Client: The target is a carrier domain-containing protein, with this sequence: MTNEEKIAILEEMLELENGTLSEATELLAIEEYDSMAKLSLIVTSDEEFGKKLSGEQIRTFKTVGDILSFWG

The starting antibody Fv is: VH: EVQLVQSGAEVKKPGESLKISCKGSGYSLTKASIGWVRQMPGKGLEWMGIINPDTSLTRYSPSFQGQVTISADKSITTAYLQWSSLKASDTAMYYCARGDQESGVLLQYWGQGTLVTVSS VL: DIVMTQTPLSSPVTLGQPASISCRSSQSLTNRVGLRRLSWLQQRPGQPPRLLIYKASNRASGVPDRFSGSGAGTDFTLKISRVEAEDVGVYYCMQTLTILRTFGGGTKVEIK

The two are predicted to dock like this:
């Protein structure tokens, strides 16, 4: 899965239009990235990528690129 | 193997409190999110909400928001469903479910169910 | 909420004959990268639900190959190629596009 496809999954999860996010986008700048979005991220990481995302790992993420790198 | 074991059947009166449990494999429960599902007698399945035990992040379906409390204690690999004041309409079978710990397959594992009967 | 509509409500079937169950959603369950977020569950009488199909067409572990899922967008189908006595029960579709799952109303499969 390409980074463009991973960004599309993240945009859909956050209910954002295509092309809203880039790897450099800071998560703190995304209003939609709240506690409910973090739960969605945990579930998406598990179901789409087979990756068990911990609360500690979520706290380390600063950019969209960090999420994409975790997904691998 | 992976197993979800729920607490036993309950017979309660309206106004009483109740906390039922869903215990799974310790390692699996702390990593996987757990869903709760209601099935009223003779009716279909209803999604109540979901919790991630590691983060305590929880979300309720709208019709259950404020009606129940979903919680977890990851140290004993247990998720909970709780009512502060039961109603006769809470009479139902309650299931917990989770995905596979290895592959992330949705709702691969289900508890045996907990029958809650609330009678006046 | 994403509304899931199943048809038929009841499907009486002769042993050895096929059964087909339809599920329609109020919005597309095919995500932006083409992945389909629809599962099928089986509930035999007196038992908890059991996962049959996930991601529209993937059989869960231990599910016989007479069960198959198909569809995309808002229209999905579960087929049982040859109904056996053990297939009696209620079948539910479930959307998995959002973390707040929603179920179809169920389809009862029974032997006539």
């Amino acid at each position: 899965m390409t980074n463009e496809e991973k960004i599309a999954i993240l945009e859909e999860m956050l209910e954002l239009e295509n092309g809203t996010l880039s790897e450099a986008t800071e998560l703190l700048a995304i209003e939609e990235y709240d506690s409910m979005a973090k739960l969605s991220l945990i579930v998406t990481s598990d179901e789409e990528f087979g990756k068990k995302l911990s609360g500690e790992q979520i706290r380390t993420f600063k950019t969209v690129g960090d999420i994409l790198s975790f997904w691998g | 193997e992976v197993q979800l074991v729920q607490s036993g059947a309950e017979v309660k009166k309206p106004g009483e409190s109740l906390k039922i449990s869903c215990k799974g494999s310790g390692y699996s429960l702390t990593k996987a999110s757990i869903g709760w599902v209601r099935q009223m007698p003779g009716k279909g399945l209803e999604w109540m909400g979901i919790i991630n035990p590691d983060t305590s992040l929880t979300r309720y379906s709208p019709s259950f928001q404020g009606q129940v409390t979903i919680s977890a204690d990851k140290s004993i690999t247990t998720a909970y469903l709780q009512w502060s004041s039961l109603k006769a309409s809470d009479t139902a079978m309650y299931y917990c479910a989770r995905g596979d710990q290895e592959s992330g397959v949705l709702l691969q594992y289900w508890g045996q169910g907990t029958l809650v009967t609330v009678s006046s | 909420d994403i509304v899931m509509t199943q048809t038929p409500l009841s499907s009486p079937v002769t042993l050895g004959q096929p059964a087909s169950i339809s599920c329609r959603s109020s919005q597309s369950l095919t995500n932006r990268v083409g992945l389909r977020r629809l599962s099928w569950l089986q509930q035999r009488p007196g038992q908890p639900p059991r996962l049959l199909i996930y991601k529209a067409s993937n059989r869960a572990s231990g599910v016989p190959d007479r069960f198959s899922g198909s569809g995309a967008g808002t229209d999905f189908t579960l087929k049982i190629s040859r109904v056996e006595a053990e297939d009696v029960g209620v079948y539910y579709c479930m959307q998995t596009l959002t973390i707040l799952r929603t179920f179809g109303g169920g389809t009862k499969v029974e032997i006539k």

Where do they meet?

Consultant: Mostly along the target's helices, where hydrophobic Leu39, Ile42 and Val43 lead into acidic Asp46, Glu47 and Glu48, followed by a loop bearing Lys52. The light chain also reaches target Ile9, Glu12 and Asn18. All structures and outcomes here are computed rather than measured, with each substitution's effect inferred from a predicted interface. Numbering is sequential along each chain, and residues without a heavy-chain or light-chain label are the target's.

Client: What happens with heavy-chain threonine 58 to isoleucine and light-chain arginine 101 to histidine?

Consultant: The threonine grazes target Leu39, and the arginine forms a salt bridge with Glu47. Predicted binding is much weaker, and no reliable pose emerges. Histidine is shorter and mostly neutral, so losing the bridge is a plausible cause.

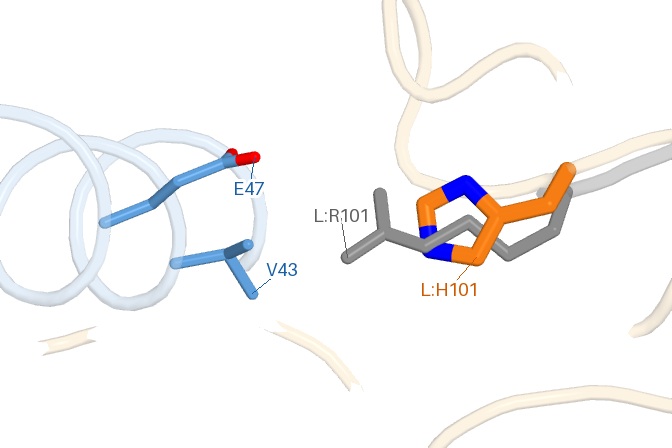
Light-chain arginine 101 to histidine is shown near Val43 and Glu47, with the old side chain gray, the new orange and target residues blue. In every panel, a dashed line is a polar contact in that particular model; some don't hold up in repeat predictions, and the text doesn't count them.

Client: And heavy-chain lysine 31 to aspartate with light-chain arginine 37 to lysine?

Consultant: The original lysine lies against target Lys52, while the arginine pairs with Glu48. Predicted binding hardly changes. Heavy-chain Asp31 forms a salt bridge to Lys52 and light-chain Lys37 keeps the one to Glu48, but lost backbone hydrogen bonds involving Lys52 and Glu47 may cancel any gain.

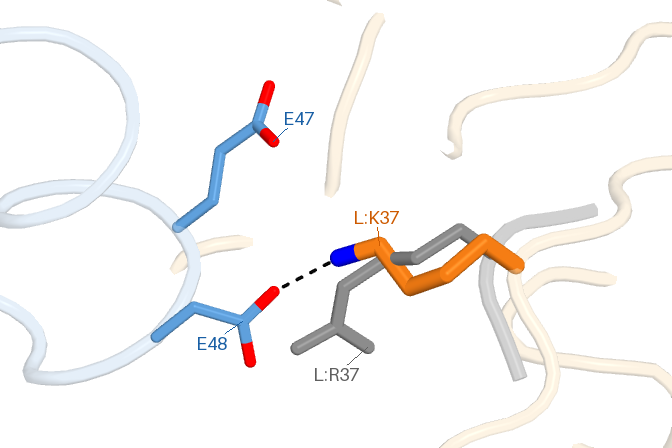
Light-chain arginine 37 to lysine appears beside target Glu47 and Glu48.

Client: How about heavy-chain leucine 57 to valine and light-chain asparagine 31 to serine?

Consultant: The leucine rests on target Ser35, Lys38 and Leu39; the asparagine brushes Ile9 and Glu12. This mutant is predicted to bind far more weakly and cannot be placed confidently. Either shorter side chain may fail to reach its partners.

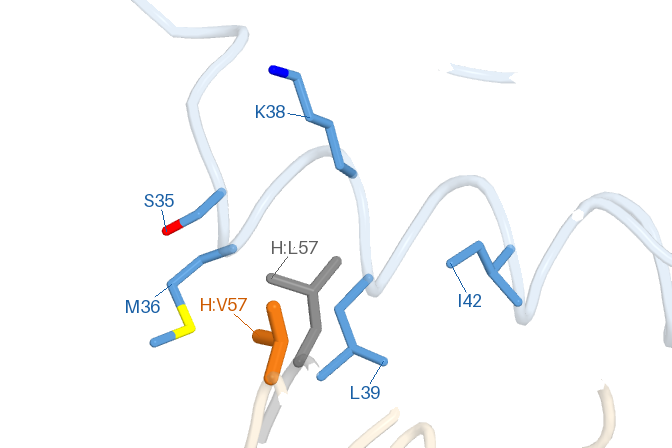
Heavy-chain leucine 57 to valine is drawn with target Ser35, Lys38 and Leu39.

Client: What of heavy-chain serine 33 to threonine with heavy-chain leucine 57 to isoleucine?

Consultant: The serine lightly touches target Leu39, Ile42 and Val43, and the leucine covers Ser35, Lys38 and Leu39. Predicted binding is weaker. Threonine keeps the faint contacts, but isoleucine loses Lys38, perhaps because it branches nearer the backbone. Heavy-chain Arg98 also approaches the like-charged Lys52.

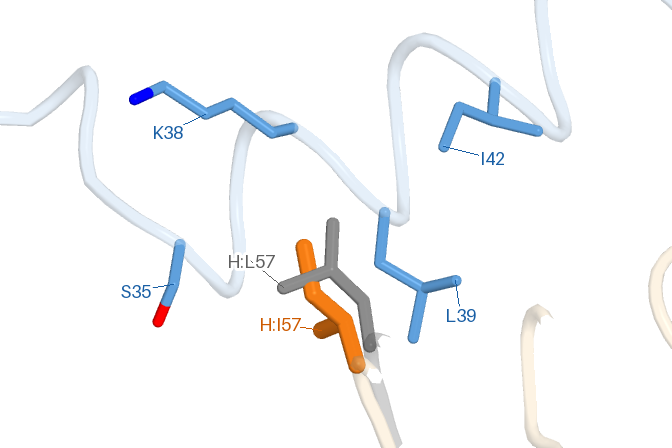
Heavy-chain leucine 57 to isoleucine appears among target Ser35, Lys38, Leu39 and Ile42.

Client: Heavy-chain lysine 31 to glutamate, with heavy-chain threonine 58 to methionine?

Consultant: The lysine contacts target Lys52, and the threonine skims Leu39. Predicted binding stays about level. Both replacements keep those contacts, suggesting tolerant positions, although heavy-chain Gln101 loses its backbone hydrogen bond to Lys52.

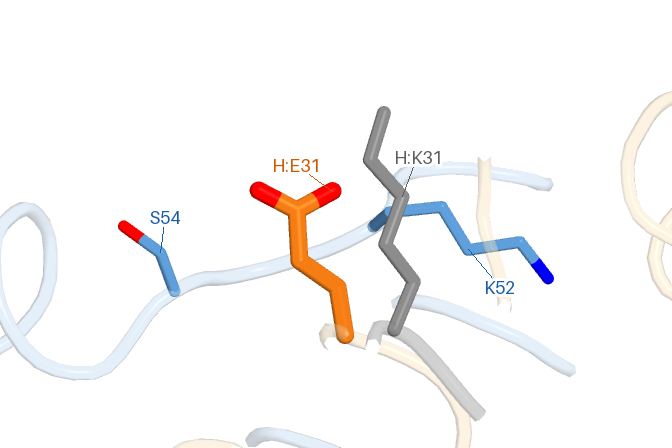
Heavy-chain lysine 31 to glutamate is shown by target Lys52 and Ser54.

Client: What follows from heavy-chain serine 33 to methionine and light-chain lysine 55 to asparagine?

Consultant: The serine just reaches the target's hydrophobic patch, and the lysine hydrogen-bonds to the Glu47 backbone. Predicted binding weakens sharply. Methionine presses on Leu39 and Ile42, while asparagine has no lasting contact. Heavy-chain Asn52 leaves Ile42, and heavy-chain Lys31 and heavy-chain Asp100 leave Lys52, so the added bulk may displace its neighbours.

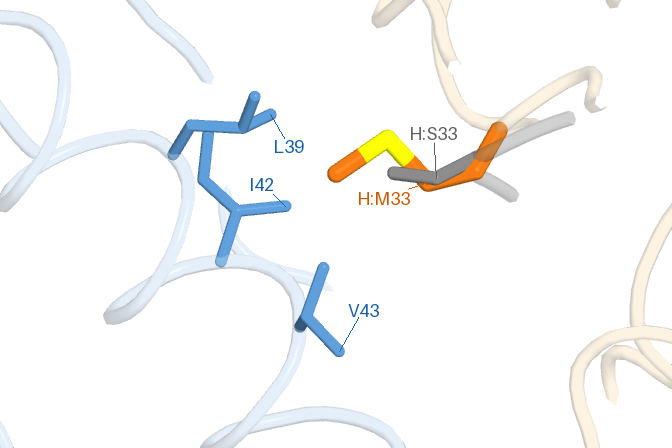
Heavy-chain serine 33 to methionine is drawn against target Leu39, Ile42 and Val43.

Client: And heavy-chain aspartate 54 to threonine plus heavy-chain glutamine 101 to tryptophan?

Consultant: The aspartate hydrogen-bonds to target Gly55's backbone, and the glutamine's backbone bonds to Lys52. Much weaker binding is predicted, with no dependable pose. The large ring might not fit, or the Gly55 bond might be lost, but there are no contacts to settle it.

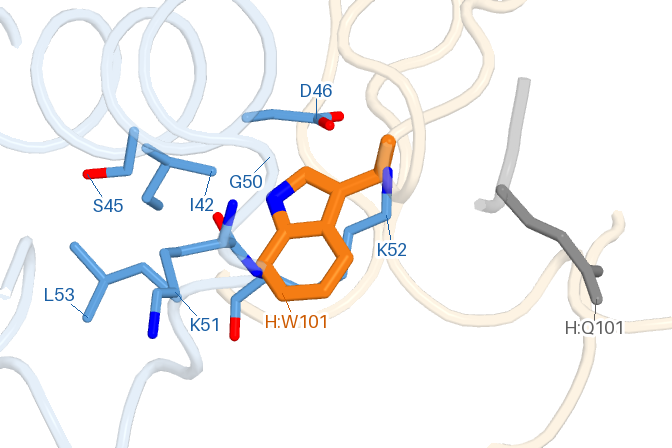
Heavy-chain glutamine 101 to tryptophan is laid onto the earlier design's pose near target Asp46, Gly50 and Lys52.

Client: What about heavy-chain lysine 31 to glutamine and light-chain isoleucine 99 to tyrosine?

Consultant: The lysine meets target Lys52; the isoleucine nestles against Leu39, Ser40 and Val43. Predicted binding is far weaker. Glutamine contacts Lys52 and Ser54, but tyrosine only grazes Met36 and Ser40, and the heavy chain's backbone bonds to Lys52 disappear. The aromatic ring probably fits the patch poorly.

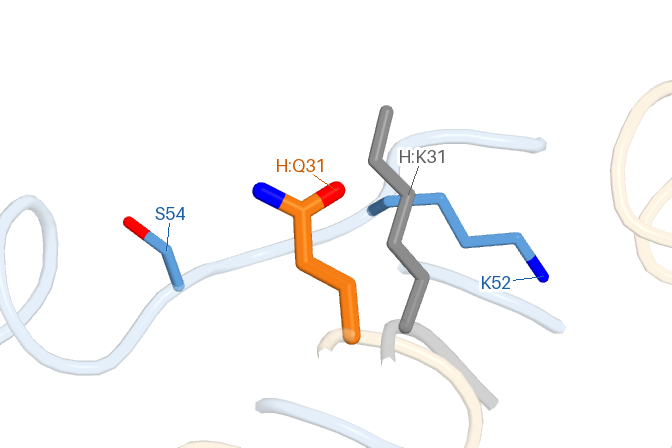
Heavy-chain lysine 31 to glutamine appears with target Lys52 and Ser54.

Client: Heavy-chain lysine 31 to leucine, with light-chain leucine 97 to phenylalanine?

Consultant: The lysine again starts against target Lys52, and the light-chain leucine scarcely reaches Glu12. Predicted binding is stronger, making this the best design so far, and both substitutions carry forward. Heavy-chain Leu31 lies on Lys52 and Ser54, and light-chain Phe97 on Glu12. Heavy-chain Asp54 gains contact with Ser54, and light-chain Arg32 a salt bridge to Glu12. Closer packing at both sites may explain it, though neither substitution can be credited alone.

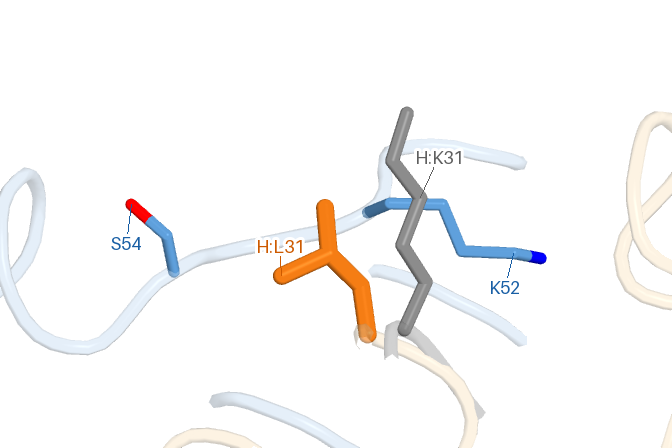
Heavy-chain lysine 31 to leucine is shown beside target Lys52 and Ser54.

Client: From there, heavy-chain leucine 57 to isoleucine and light-chain asparagine 31 to leucine?

Consultant: The original leucine spans target Ser35, Lys38 and Leu39, and the asparagine skims Ile9 and Glu12. The mutant's predicted binding is much weaker. Isoleucine again loses Lys38. The new leucine settles on Glu12, while light-chain Phe97 leaves it and light-chain Arg32 trades its Glu12 bridge and Leu16 bond for links to Glu11 and Ala8. Crowding there may compound the lost packing.

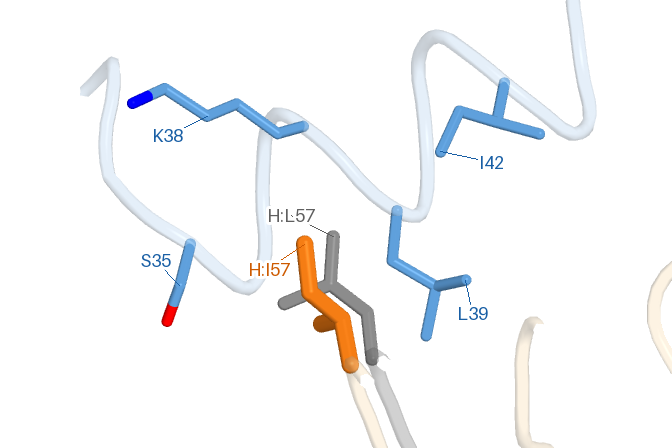
Heavy-chain leucine 57 to isoleucine is drawn near target Ser35, Lys38 and Leu39.

Client: How do heavy-chain aspartate 100 to isoleucine and light-chain arginine 37 to asparagine fare?

Consultant: The aspartate's backbone bonds to target Lys52, and the arginine forms a salt bridge with Glu48. Stronger binding is predicted, so both join the best design so far. Isoleucine rests on Asp46, while asparagine only brushes Glu48. Heavy-chain Gln101 exchanges its Lys52 bond for bonds to the Glu47 and Glu48 backbones, and light-chain Lys55 releases the Glu47 backbone. Removing a negative charge beside this acidic stretch may let the heavy-chain loop settle closer, though the two effects are not separated.

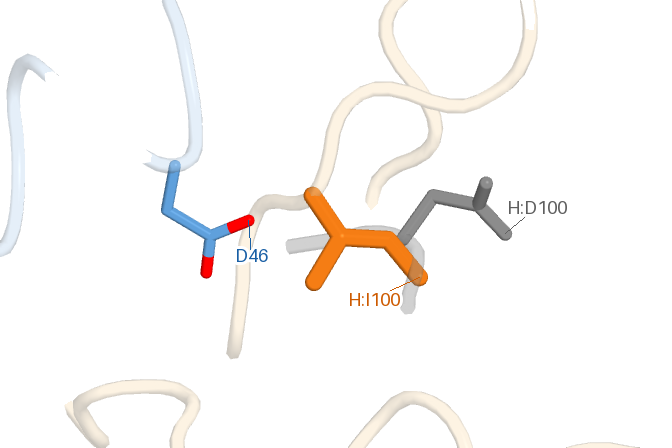
Heavy-chain aspartate 100 to isoleucine appears beside target Asp46.

Client: And heavy-chain threonine 58 to isoleucine with heavy-chain glycine 104 to histidine?

Consultant: The threonine grazes target Leu39; the glycine has no consistent partner. Predicted binding is essentially unchanged, so neither is kept. Both replacements remain peripheral, which probably explains it, although heavy-chain Gln101 loses contact with Gly50.

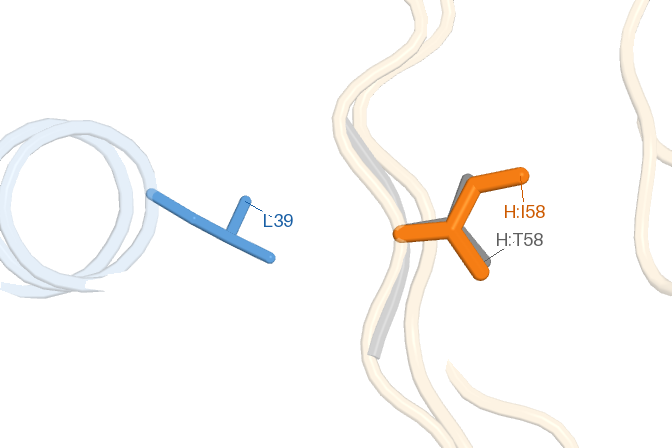
Heavy-chain threonine 58 to isoleucine is shown with target Leu39.

Client: What about heavy-chain arginine 59 to lysine and light-chain asparagine 31 to histidine?

Consultant: The arginine lies on target Met36, and the asparagine just touches Glu12. Binding is predicted to be weaker. Yet lysine keeps Met36, histidine contacts Ile9 and hydrogen-bonds to Glu12, and light-chain Arg32 gains a bridge to Glu11. The contacts do not explain this result.

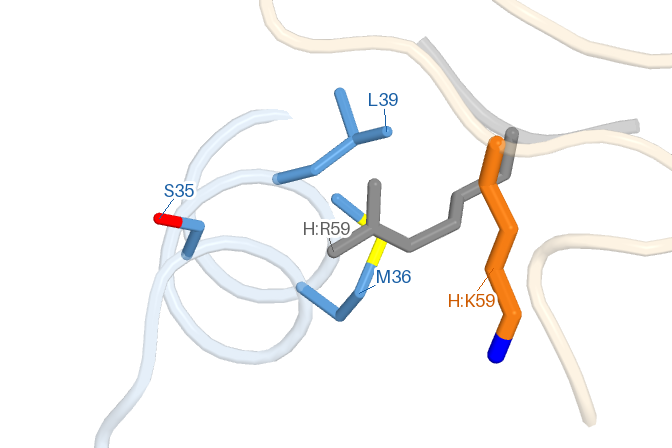
Heavy-chain arginine 59 to lysine is drawn by target Ser35, Met36 and Leu39.

Client: Heavy-chain serine 33 to threonine, with heavy-chain glycine 99 to proline?

Consultant: The serine skims the target's hydrophobic patch, and the glycine skims Asp46 and Glu47. Predicted binding holds steady, and neither is retained. Threonine meets Val43, proline meets Glu47, and heavy-chain Gln101 adds backbone bonds to Asp46 and Lys52. Modest bulk seems tolerated, but the extra contacts bring no evident benefit.

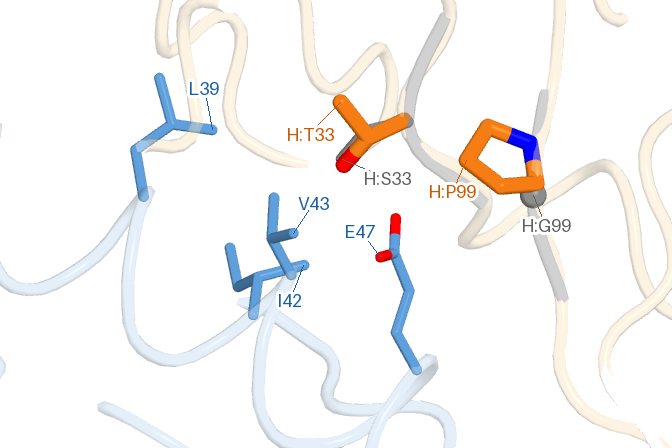
Heavy-chain serine 33 to threonine and heavy-chain glycine 99 to proline appear with target Leu39, Ile42, Val43 and Glu47.

Client: What of heavy-chain threonine 58 to isoleucine plus heavy-chain valine 105 to isoleucine?

Consultant: The threonine brushes target Leu39, and the valine makes no stable contact. There is little change in predicted binding, so the best design so far stands. Heavy-chain Gln101 again loses Gly50, and neither isoleucine adds a contact, probably because both sit outside the interface's core.

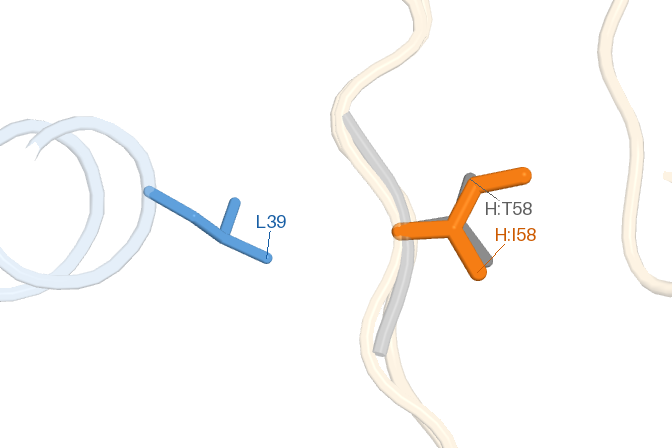
Heavy-chain threonine 58 to isoleucine is drawn beside target Leu39.

Client: And heavy-chain serine 33 to alanine with light-chain valine 33 to aspartate?

Consultant: The serine lightly meets target Leu39, Ile42 and Val43; the valine sits against Glu5 and Ile9. Predicted binding becomes far weaker. Alanine only grazes Val43 and aspartate Ile9, while light-chain Arg32 loses its Glu12 bridge and Asn18 bond. A carboxylate likely suits neither hydrophobic Ile9 nor the surrounding glutamates.

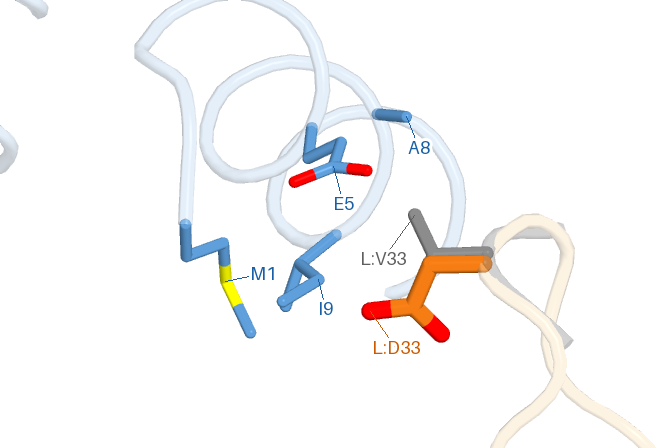
Light-chain valine 33 to aspartate is shown near target Glu5, Ala8 and Ile9.

Client: How about heavy-chain serine 33 to aspartate and heavy-chain asparagine 52 to isoleucine?

Consultant: The serine borders the hydrophobic patch, where the asparagine contacts target Ile42. The prediction is much weaker binding. Isoleucine keeps Ile42, and aspartate meets Val43 but lies close to Asp46 and Glu47. Repulsion probably outweighs a new bridge from heavy-chain Arg98 to Asp46.

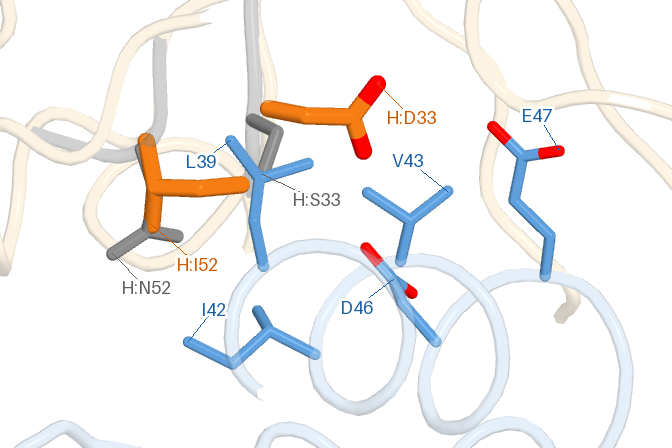
Heavy-chain serine 33 to aspartate and heavy-chain asparagine 52 to isoleucine appear near target Ile42, Val43, Asp46 and Glu47.

Client: What happens with light-chain arginine 32 to alanine and light-chain asparagine 37 to arginine?

Consultant: The original arginine bridges to target Glu12 and hydrogen-bonds to Asn18 and the Leu16 backbone; the asparagine brushes Glu48. Predicted binding is weaker. Alanine merely skims Ala8, Glu12 and Asn18. Light-chain Arg37 regains its Glu48 bridge and heavy-chain Gln101 its Lys52 bond, apparently too little to replace the lost network.

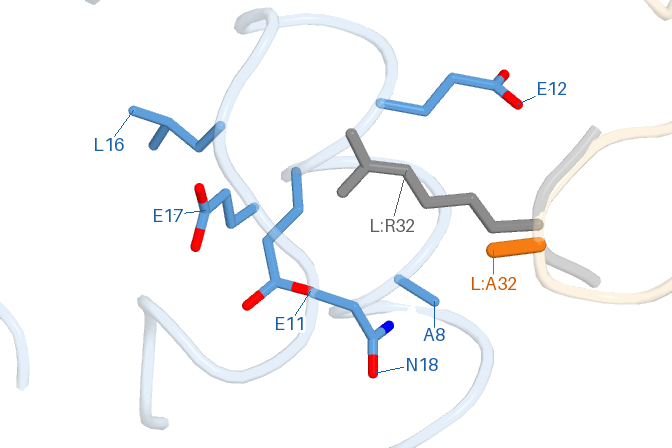
Light-chain arginine 32 to alanine is drawn with target Ala8, Glu12, Leu16 and Asn18.

Client: Which design is best overall?

Consultant: The one combining heavy-chain lysine 31 to leucine, heavy-chain aspartate 100 to isoleucine, light-chain arginine 37 to asparagine and light-chain leucine 97 to phenylalanine. Its predicted binding is much stronger than the starting design's, with a confidently modelled interface.

Its sequence is: VH: EVQLVQSGAEVKKPGESLKISCKGSGYSLTLASIGWVRQMPGKGLEWMGIINPDTSLTRYSPSFQGQVTISADKSITTAYLQWSSLKASDTAMYYCARGIQESGVLLQYWGQGTLVTVSS VL: DIVMTQTPLSSPVTLGQPASISCRSSQSLTNRVGLRNLSWLQQRPGQPPRLLIYKASNRASGVPDRFSGSGAGTDFTLKISRVEAEDVGVYYCMQTFTILRTFGGGTKVEIK

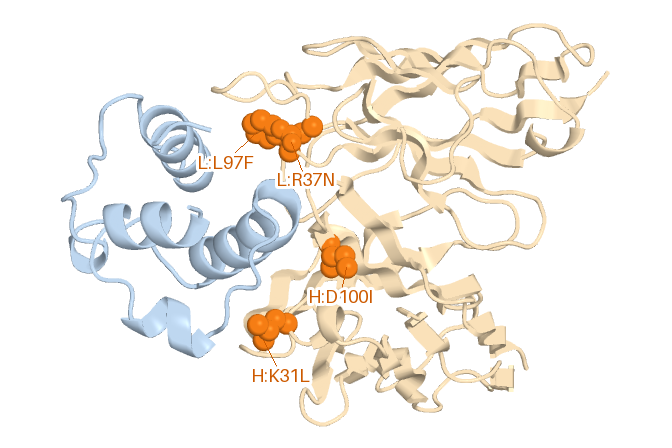
The final complex is shown with the target pale blue, the binder pale orange and side chains that differ from the start as orange spheres.

Client: So what does this target want from a binder?

Consultant: The substitutions came in pairs, so single-position lessons are inferences. The predictions favor aliphatic side chains of the existing shapes around target Leu39: heavy-chain Leu57 and light-chain Ile99. Near Ile9 and Glu12, they favor hydrophobic light-chain Val33 and light-chain Phe97, with the long, positive light-chain Arg32. Along the acidic stretch, they favor uncharged heavy-chain Ile100 on Asp46, heavy-chain Gln101 bonding to the backbone, light-chain Arg101 pairing with Glu47 and light-chain Lys55 with Glu48. Heavy-chain Leu31 and heavy-chain Asp54 cover the loop from Lys52 to Gly55.

They disfavor aspartate at position 33 of either chain, methionine at heavy-chain 33, large rings at heavy-chain 101 or light-chain 99, and replacing heavy-chain Leu57 or light-chain Asn31. An added contact or salt bridge does not by itself ensure stronger predicted binding.